Mutations in a nanobody designed against a death-on-curing family toxin

Target, a type II toxin-antitoxin system toxin from an unclassified Carboxydocella: MKVLNIEQLLFLHFSIIEATGGSHGLRDLGLLKAAVARPWAGFGEVEFYPEIYDKAAVLTHSIINNHPFIDGNKRTGIAVGVLTLKINNINFKVDQEEMVRFVMQIAQGQVDWPQIAKWFRRHSCISRS

Starting nanobody: EVQLQASGGGFVQPGGSLRLSCAASGATSSIVITGWFRQAPGKEREFVSAIFNGGGTYHYYADSVKGRFTISRDNSKNTVYLQMNSLRAEDTATYYCAWSKSPSYGSRTLYWGQGTQVTVSS

This is the structural model for those sequences.
């Protein structure tokens, strides 16, 4: 299974700002590195986020809540989660109004990563064929 | 060099509580994550809980202990605690604390302290 690395995430953020507006820039490199590392967190042989939906969820949660960028953290956070599912042959689709509302709830601290993983799974299908 | 001292084990009746302590000394700035494993006689050592040394941002629990066990840390004492509530006979094991230089899973080396015995029996 594949998860975006730091270079890919930086490119994703750049592309989002170019396409949708806002300020370029990284606010905190340490927080960005922490967000990229979180999907792979573990202790010895124990993997804390074993499923791709879990990995996508913690990546989304970390970007949205830790604010590693000057701008576009919400847009980038949901985009990196959805793209992580896509590169693993999983299509995620919800209507725009639901997506905006859910992302705002994440940003307000009302939704934690297990709820994000469940939401991703509920709205996803495998795209092989 | 880091040394870990685990303590707080004992005998307790089902439904009871114990608090384990894992005190670290030495070059404690190397510690990124501290956690607990347990091993019952004749069984494989299994993960119980872990916490980042950088604060309470991330805690991890095995499914078998979620809602009953709470991991916490006191930075002033370089000590990690495992509060074990609603104990069951199947929680009987030797409990080991361990630490890692890296938060990532895989071939990372864990560094172990000595165990403390927890026995839950009527």
């Amino acid at each position: 299974m594949k998860v975006l690395n730091i270079e890919q995430l930086l490119f994703l953020h750049f592309s989002i700002i170019e396409a949708t507006g806002g300020s370029h820039g990284l606010r905190d490199l340490g927080l960005l590195k922490a967000a990229v590392a979180r999907p792979w967190a573990g202790f010895g042989e124990v993997e804390f986020y074993p499923e791709i939906y879990d990995k996508a969820a913690v990546l989304t949660h970390s970007i949205i809540n830790n604010h590693p960028f000057i701008d576009g953290n919400k847009r980038t956070g949901i985009a990196v989660g959805v793209l992580t599912l896509k590169i693993n042959n999983i299509n995620f689709k919800v209507d725009q109004e639901e997506m905006v509302r859910f992302v705002m709830q994440i940003a307000q601290g009302q939704v934690d990563w297990p709820q994000i993983a469940k939401w991703f799974r509920r709205h996803s299908c495998i795209s092989r064929s | 060099e880091v040394q870990l001292q685990a303590s707080g084990g004992g005998f307790v009746q089902p439904g009871g509580s114990l608090r384990l302590s894992c005190a670290a000394s030495g070059a404690t700035s190397s510690i990124v994550i501290t956690g607990w494993f347990r091993q019952a006689p004749g069984k494989e050592r299994e993960f119980v809980s872990a916490i980042f040394n950088g604060g309470g941002t991330y805690h991890y629990y095995a499914d078998s202990v979620k809602g009953r066990f709470t991991i916490s840390r006191d930075n002033s004492k370089n000590t990690v605690y495992l509060q074990m509530n609603s104990l069951r006979a199947e929680d009987t094991a030797t409990y080991y604390c361990a630490w890692s230089k890296s938060p990532s899973y895989g071939s990372r080396t864990l560094y172990w302290g000595q165990g403390t015995q927890v026995t839950v029996s009527s």

The site centred on the target loop from Trp40 to Tyr49. Target Phe43 was surrounded by binder Ile33, Phe37, Phe47, Ala50, Ala98, Ser100 and Leu110, while CDR3 hydrogen-bonded to the loop's backbone. Residues are numbered sequentially along each chain, not by an antibody scheme. All structures and changes in binding were computed, and none was measured. Each variant was built on and compared with the incumbent, the best design up to that point.

The first variant had histidine in place of Tyr58, which lay against target Arg38, and arginine in place of Tyr105, which hydrogen-bonded to target Trp40 and Glu47. It was a better predicted binder and became the incumbent. His58 only grazed Arg38, and Arg105 kept just the contact with Trp40. Binder Arg108 gained a hydrogen bond to the Trp40 backbone, so the benefit may have been indirect.

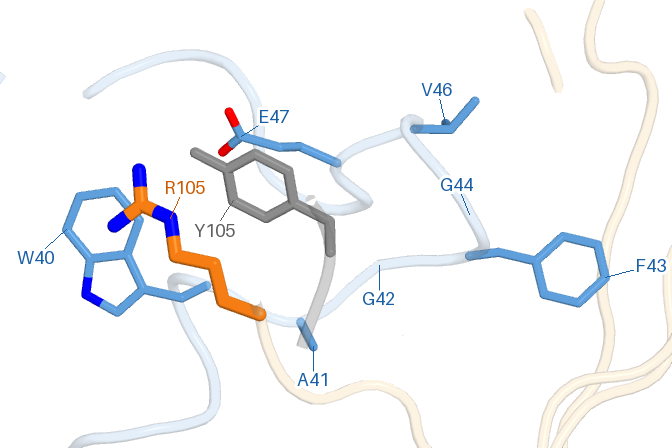
Arginine in place of Tyr105 near target Trp40 and Glu47, with the old side chain gray, the new one orange and target residues blue. These views use one predicted model apiece and draw its polar contacts as dashes; the description keeps to bonds found in a majority of the models.

Aspartate was next put in place of both Gly54 and Gly106, neither in steady contact with the target. The modelled interaction got weaker. Asp106 formed a backbone hydrogen bond with target Gly44, but binder contacts with target Ala41, Phe43 and Val46 were lost, perhaps because the glycines' flexibility had helped the loops settle.

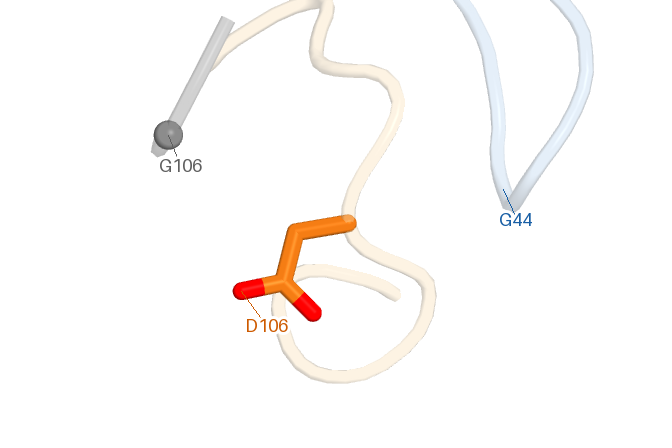
Aspartate in place of Gly106 near target Gly44, with the old binder laid onto the new pose.

Another variant had valine in place of Ile33 and glycine in place of Ala50, both touching target Phe43 and Phe48, plus lysine in place of Pro103, which met target Ala41 and Gly42. It was a far poorer predicted binder. Lys103 kept the proline's contacts, but Val33 lost Phe48 and Gly50 lost both rings, suggesting an underfilled hydrophobic surface.

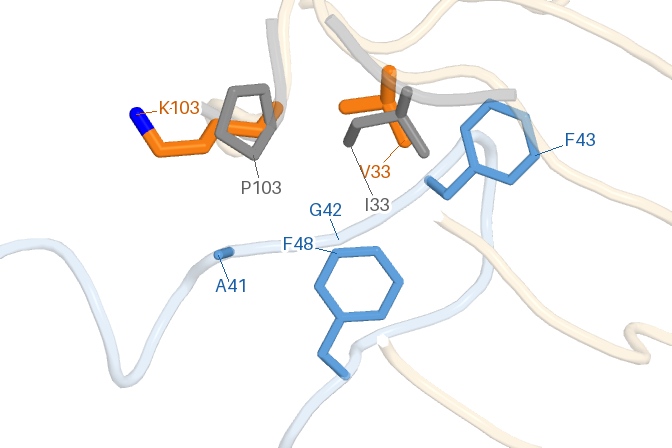
Lysine in place of Pro103 and valine in place of Ile33, with target Ala41, Gly42, Phe43 and Phe48.

Three residues without steady contacts were then changed: valine in place of Gly55, threonine in place of Ser104 and tyrosine in place of Thr109. Predicted binding was about the same, and the incumbent stood. Of the three, only Thr104 reached the target, at Trp40. A new salt bridge from binder Arg105 to target Glu45 may have been offset by lost contacts with target Val46 and Phe48.

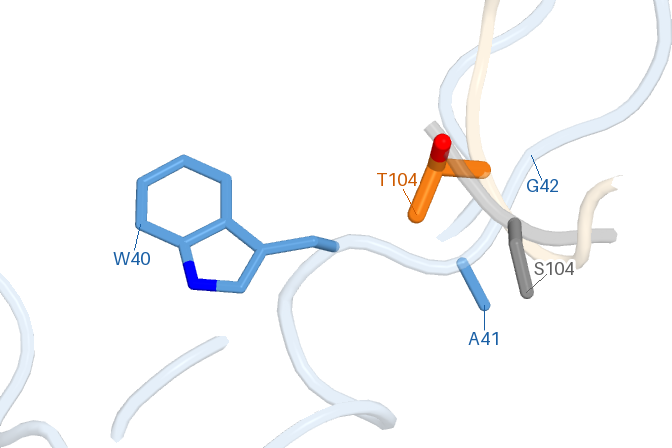
Threonine in place of Ser104, with target Trp40, Ala41 and Gly42.

Glutamate in place of His58, near target Arg38, came with threonine in place of Pro103, beside target Ala41, and glutamine in place of Arg108, which ran along the target loop and hydrogen-bonded to the Trp40 and Gly44 backbone. The set was predicted to weaken binding. Glu58 formed a salt bridge with Arg38 and Thr103 preserved the proline's contacts, but the shorter Gln108 no longer reached Trp40, a possible cause.

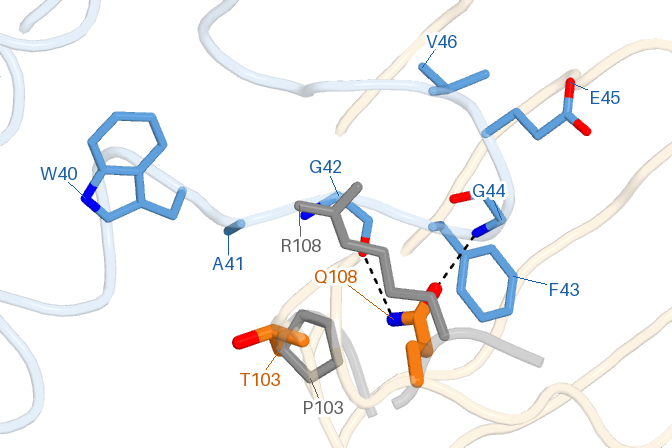
Glutamine in place of Arg108 and threonine in place of Pro103, along target residues Trp40 to Val46.

Valine in place of Trp99, which only brushed target Phe43, was paired with threonine in place of the non-contacting Ser104. This gave a poorer predicted binder. Thr104 touched target Trp40, while contacts with target Ala41, Val46 and Phe48 dropped away elsewhere. The mutated residues' own contacts did not explain the decline.

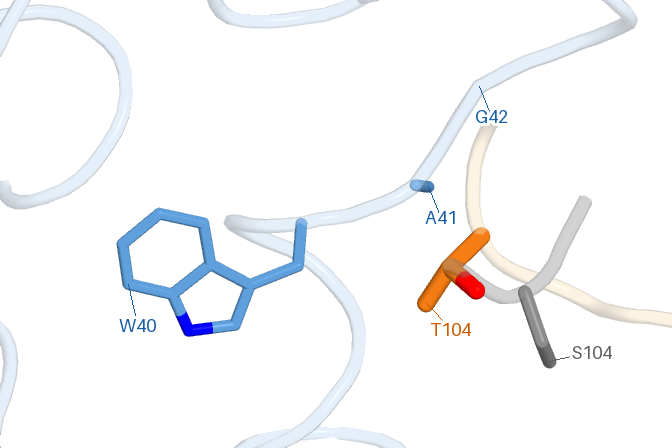
Threonine in place of Ser104 beside target Trp40, Ala41 and Gly42.

The next variant had threonine in place of Gly35, at the edge of target Phe43, tyrosine in place of Phe52, against target Phe48, and lysine in place of the loop-binding Arg108. The modelled interaction became much weaker. No reliable binding geometry emerged, so crowding near the two rings and loss of arginine's branched hydrogen-bonding group were only possible explanations.

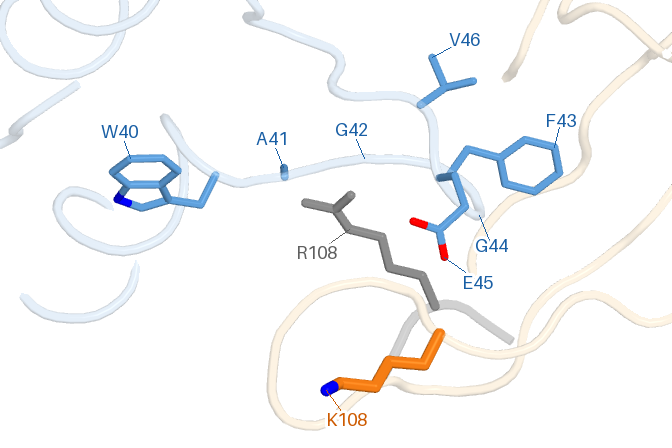
Lysine in place of Arg108 near target residues Trp40 to Val46, with the variant laid onto the earlier design's pose.

Methionine in place of Phe52, against target Phe48, was combined with valine in place of both the non-contacting Gly55 and Trp99, on the fringe of target Phe43. The mutations were predicted to strengthen binding, and all three were carried forward. Val55 now rested on the target helices at Leu31, Ala34 and Asn66, and binder Arg105 and Arg108 both formed salt bridges with target Glu47. Val55 had made no such contacts alongside Phe52, so the flexible methionine may have allowed this fit.

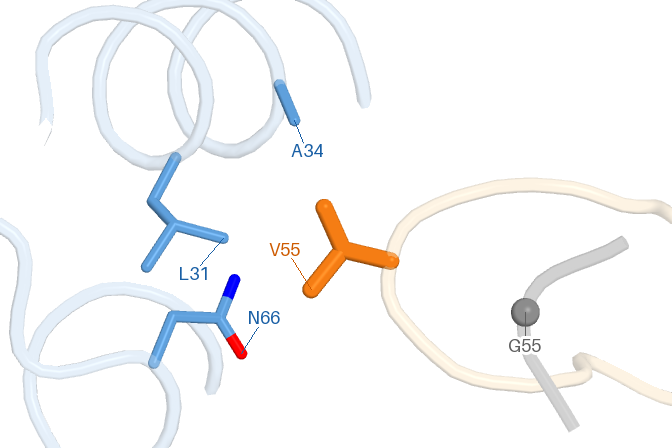
Valine in place of Gly55 near target Leu31, Ala34 and Asn66, with the old binder laid onto the new pose.

On this incumbent, leucine in place of the helix-facing Val55 was joined by glutamine in place of Ser102, close to target Gly42, and valine in place of Leu110, against target Phe43 and Gly44. Predicted binding weakened. Leu55 touched only target Ala34, Val110 lost Gly44, and both salt bridges to target Glu47 disappeared. The original side-chain sizes probably fitted better.

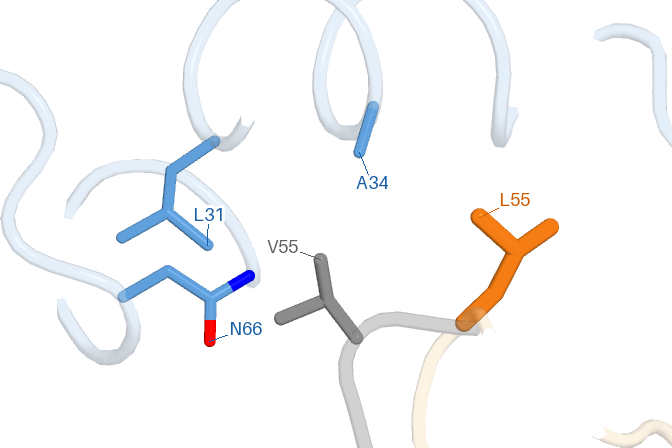
Leucine in place of Val55, with target Leu31, Ala34 and Asn66.

Alanine in place of Pro103, beside target Ala41, accompanied asparagine in place of Arg108, which bridged the target backbone and Glu47. The variant was a poorer predicted binder. Ala103 lost Ala41, and Asn108 still bonded to the backbone but gave up the salt bridge and its close fit along the loop, consistent with a need for length and positive charge.

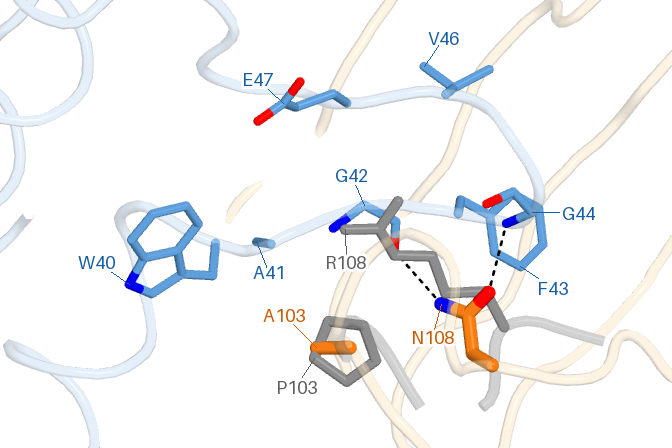
Asparagine in place of Arg108 and alanine in place of Pro103, near target Trp40, Ala41, Gly42, Gly44 and Glu47.

Glutamine in place of Val55, on the target helices, was tried with tyrosine in place of Arg108, on the target loop. The modelled interaction got far weaker. Gln55 only skimmed target Leu31, Tyr108 made no lasting contact and the binder shifted, probably because two anchors were disturbed together.

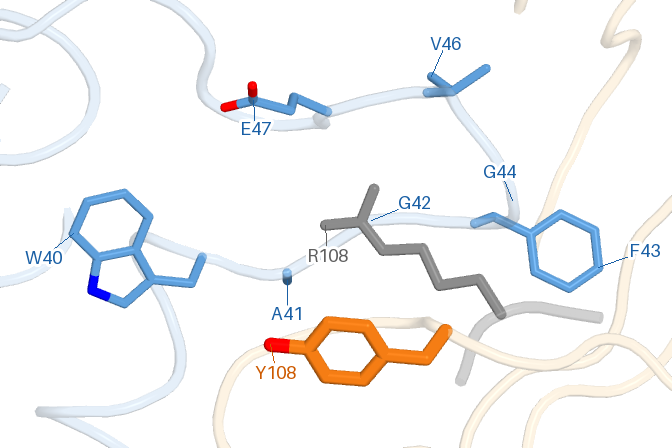
Tyrosine in place of Arg108, near target Trp40, Phe43, Gly44 and Glu47.

A further variant had glycine in place of the helix-facing Val55, tryptophan in place of Arg105, which paired with target Glu47, and valine in place of Leu110, against target Phe43 and Gly44. Predicted binding fell sharply. Trp105 hydrogen-bonded to target Trp40 and Glu47 but could not form a salt bridge, Gly55 left the helices and Val110 lost Gly44. Each loss may have contributed.

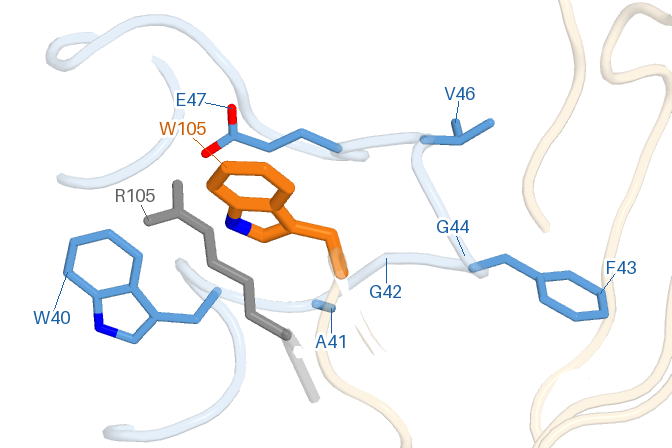
Tryptophan in place of Arg105, near target Trp40, Gly42 and Glu47.

Phenylalanine in place of Ala50, against target Phe43 and Phe48, came with glutamine in place of His58, hydrogen-bonded to target Arg38, and alanine in place of Leu110, also against Phe43. The result was a much poorer predicted binder. Its placement was too uncertain to assign contacts, but a ring at position 50 may have crowded Phe43 while Ala110 left a gap.

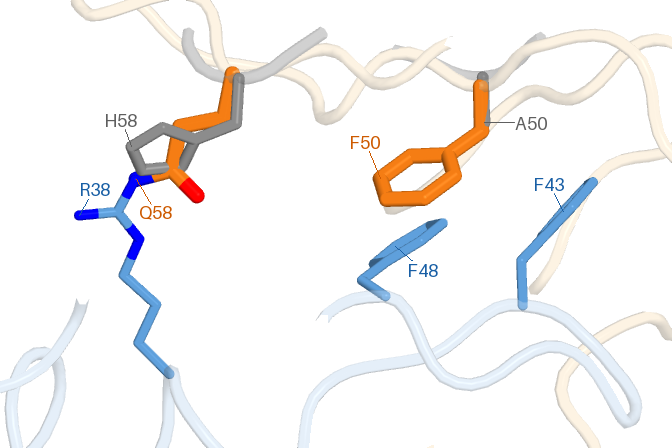
Glutamine in place of His58 and phenylalanine in place of Ala50, near target Arg38, Phe43 and Phe48, with the variant laid onto the earlier design's pose.

Tryptophan in place of Ile33 and phenylalanine in place of Leu110 enlarged two neighbours of target Phe43. They were predicted to weaken binding greatly. Both kept their partners, but hydrogen bonds to target Arg38 and Tyr49 and a contact with target Asn66 vanished, suggesting that the extra bulk unsettled the rest of the interface.

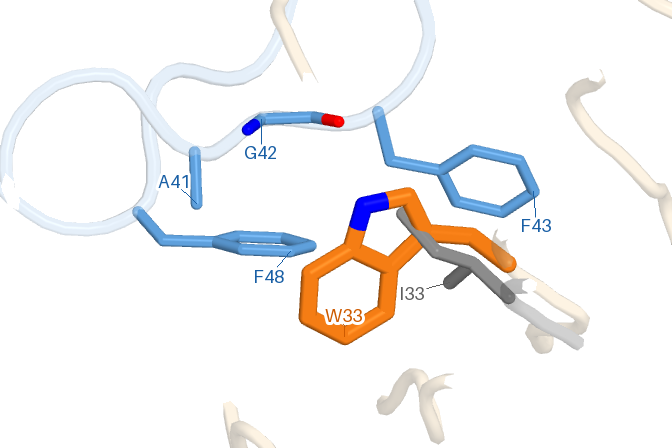
Tryptophan in place of Ile33, with target Ala41, Gly42, Phe43 and Phe48.

Alanine in place of the helix-facing Val55 was combined with serine in place of Ala98 and histidine in place of Ser100, both bordering target Phe43. The modelled interaction was far weaker. Ala55 retained only a faint contact with target Leu31. His100 still met Phe43 but may have displaced CDR3, since binder Pro103 lost target Ala41 and Gly42.

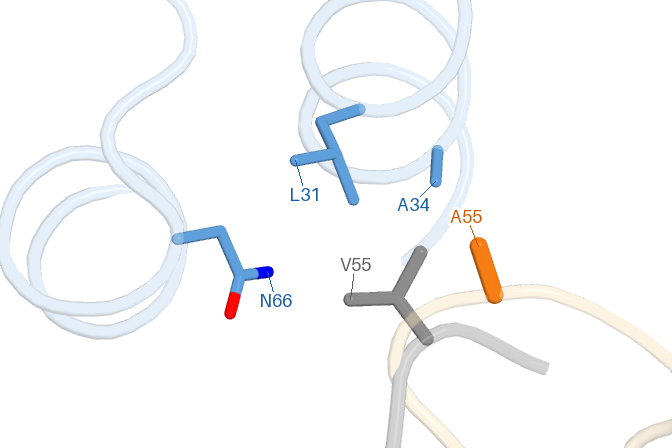
Alanine in place of Val55, with target Leu31, Ala34 and Asn66.

Glycine in place of Ser29, aspartate in place of Ser30 and threonine in place of Ser104 changed three serines with no steady target contact. The variant was a better predicted binder and became the incumbent. None of the new residues engaged the target, so contacts did not account for the gain.

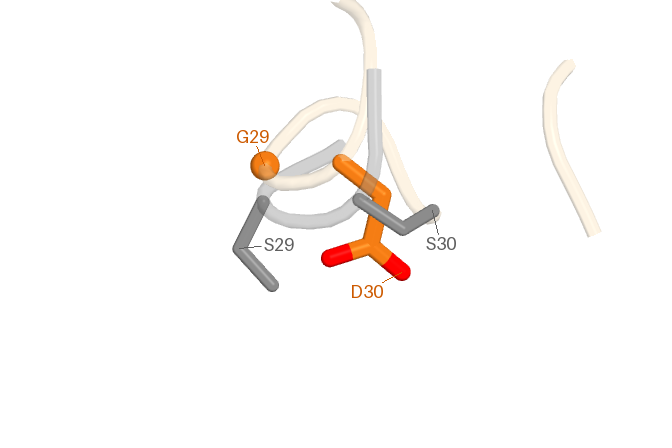
Glycine in place of Ser29 and aspartate in place of Ser30, with no target residue close enough to be drawn.

Asparagine in place of Pro103, at target Ala41 and Gly42, was then paired with lysine in place of Arg105, salt-bridged to target Glu47. Predicted binding weakened markedly. Both new residues kept those interactions, although contacts with target Val46 and Phe48 were lost elsewhere. Losing proline's rigidity may have mattered, but the contacts gave no clear reason.

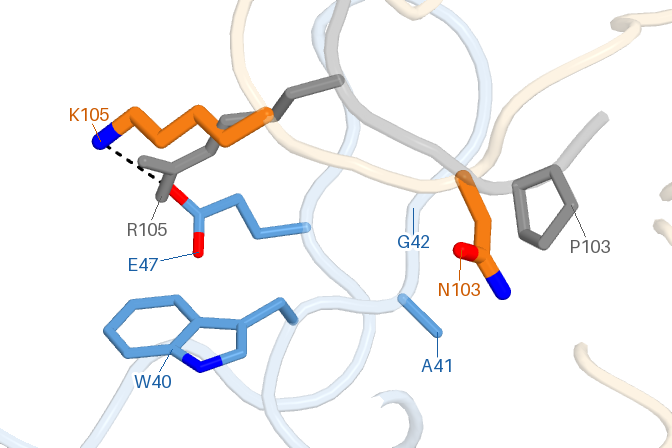
Asparagine in place of Pro103 and lysine in place of Arg105, with target Trp40, Ala41, Gly42 and Glu47.

Tryptophan in place of Met52, against target Phe48, was tested with glutamine in place of the loop-binding Arg108 and tyrosine in place of Leu110, against target Phe43 and Gly44. This was a far poorer predicted binder. Trp52 traded Phe48 for target Ala41, and Gln108 lost the Glu47 salt bridge and its backbone bonds to target Trp40 and Gly44. A new hydrogen bond from Tyr110 to Gly44 apparently could not compensate.

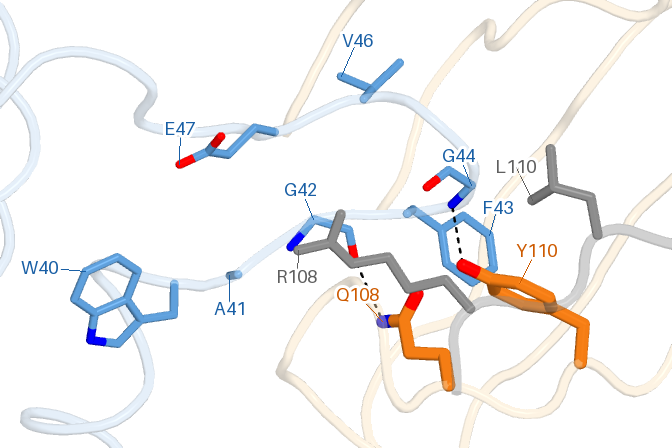
Glutamine in place of Arg108 and tyrosine in place of Leu110, near target Trp40, Gly42, Phe43, Gly44 and Glu47.

The best design was the last incumbent, a far better predicted binder than the start, with a confidently modelled interface. It carried the mutations Gly29, Asp30, Met52, Val55, His58, Val99, Thr104 and Arg105.

Final nanobody: EVQLQASGGGFVQPGGSLRLSCAASGATGDIVITGWFRQAPGKEREFVSAIMNGVGTHHYYADSVKGRFTISRDNSKNTVYLQMNSLRAEDTATYYCAVSKSPTRGSRTLYWGQGTQVTVSS

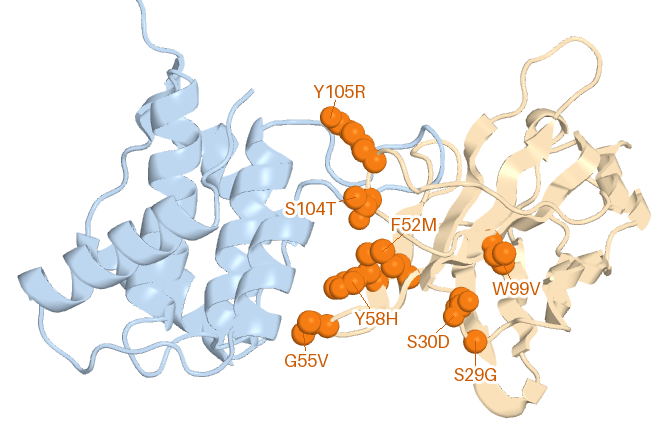
The final complex, with the target pale blue, the binder pale orange and side chains that differ from the start as orange spheres.

The predictions favored a snug, largely hydrophobic surface around target Phe43 and Phe48, built from binder Ile33, Phe37, Phe47, Ala50, Met52, Tyr60, a small Ser100 and Leu110. Along the target loop they favored Pro103, a long, cationic Arg108 bonding to the backbone, and Arg105 sharing target Glu47 with it. A compact, branched valine at binder position 55 suited the helices at target Leu31 and Asn66. Because mutations came in groups, these preferences remained inferences. The changes to avoid, on these predictions, were enlarging or trimming the side chains around target Phe43, replacing binder Pro103 or Arg108, and making binder position 55 smaller, longer or polar.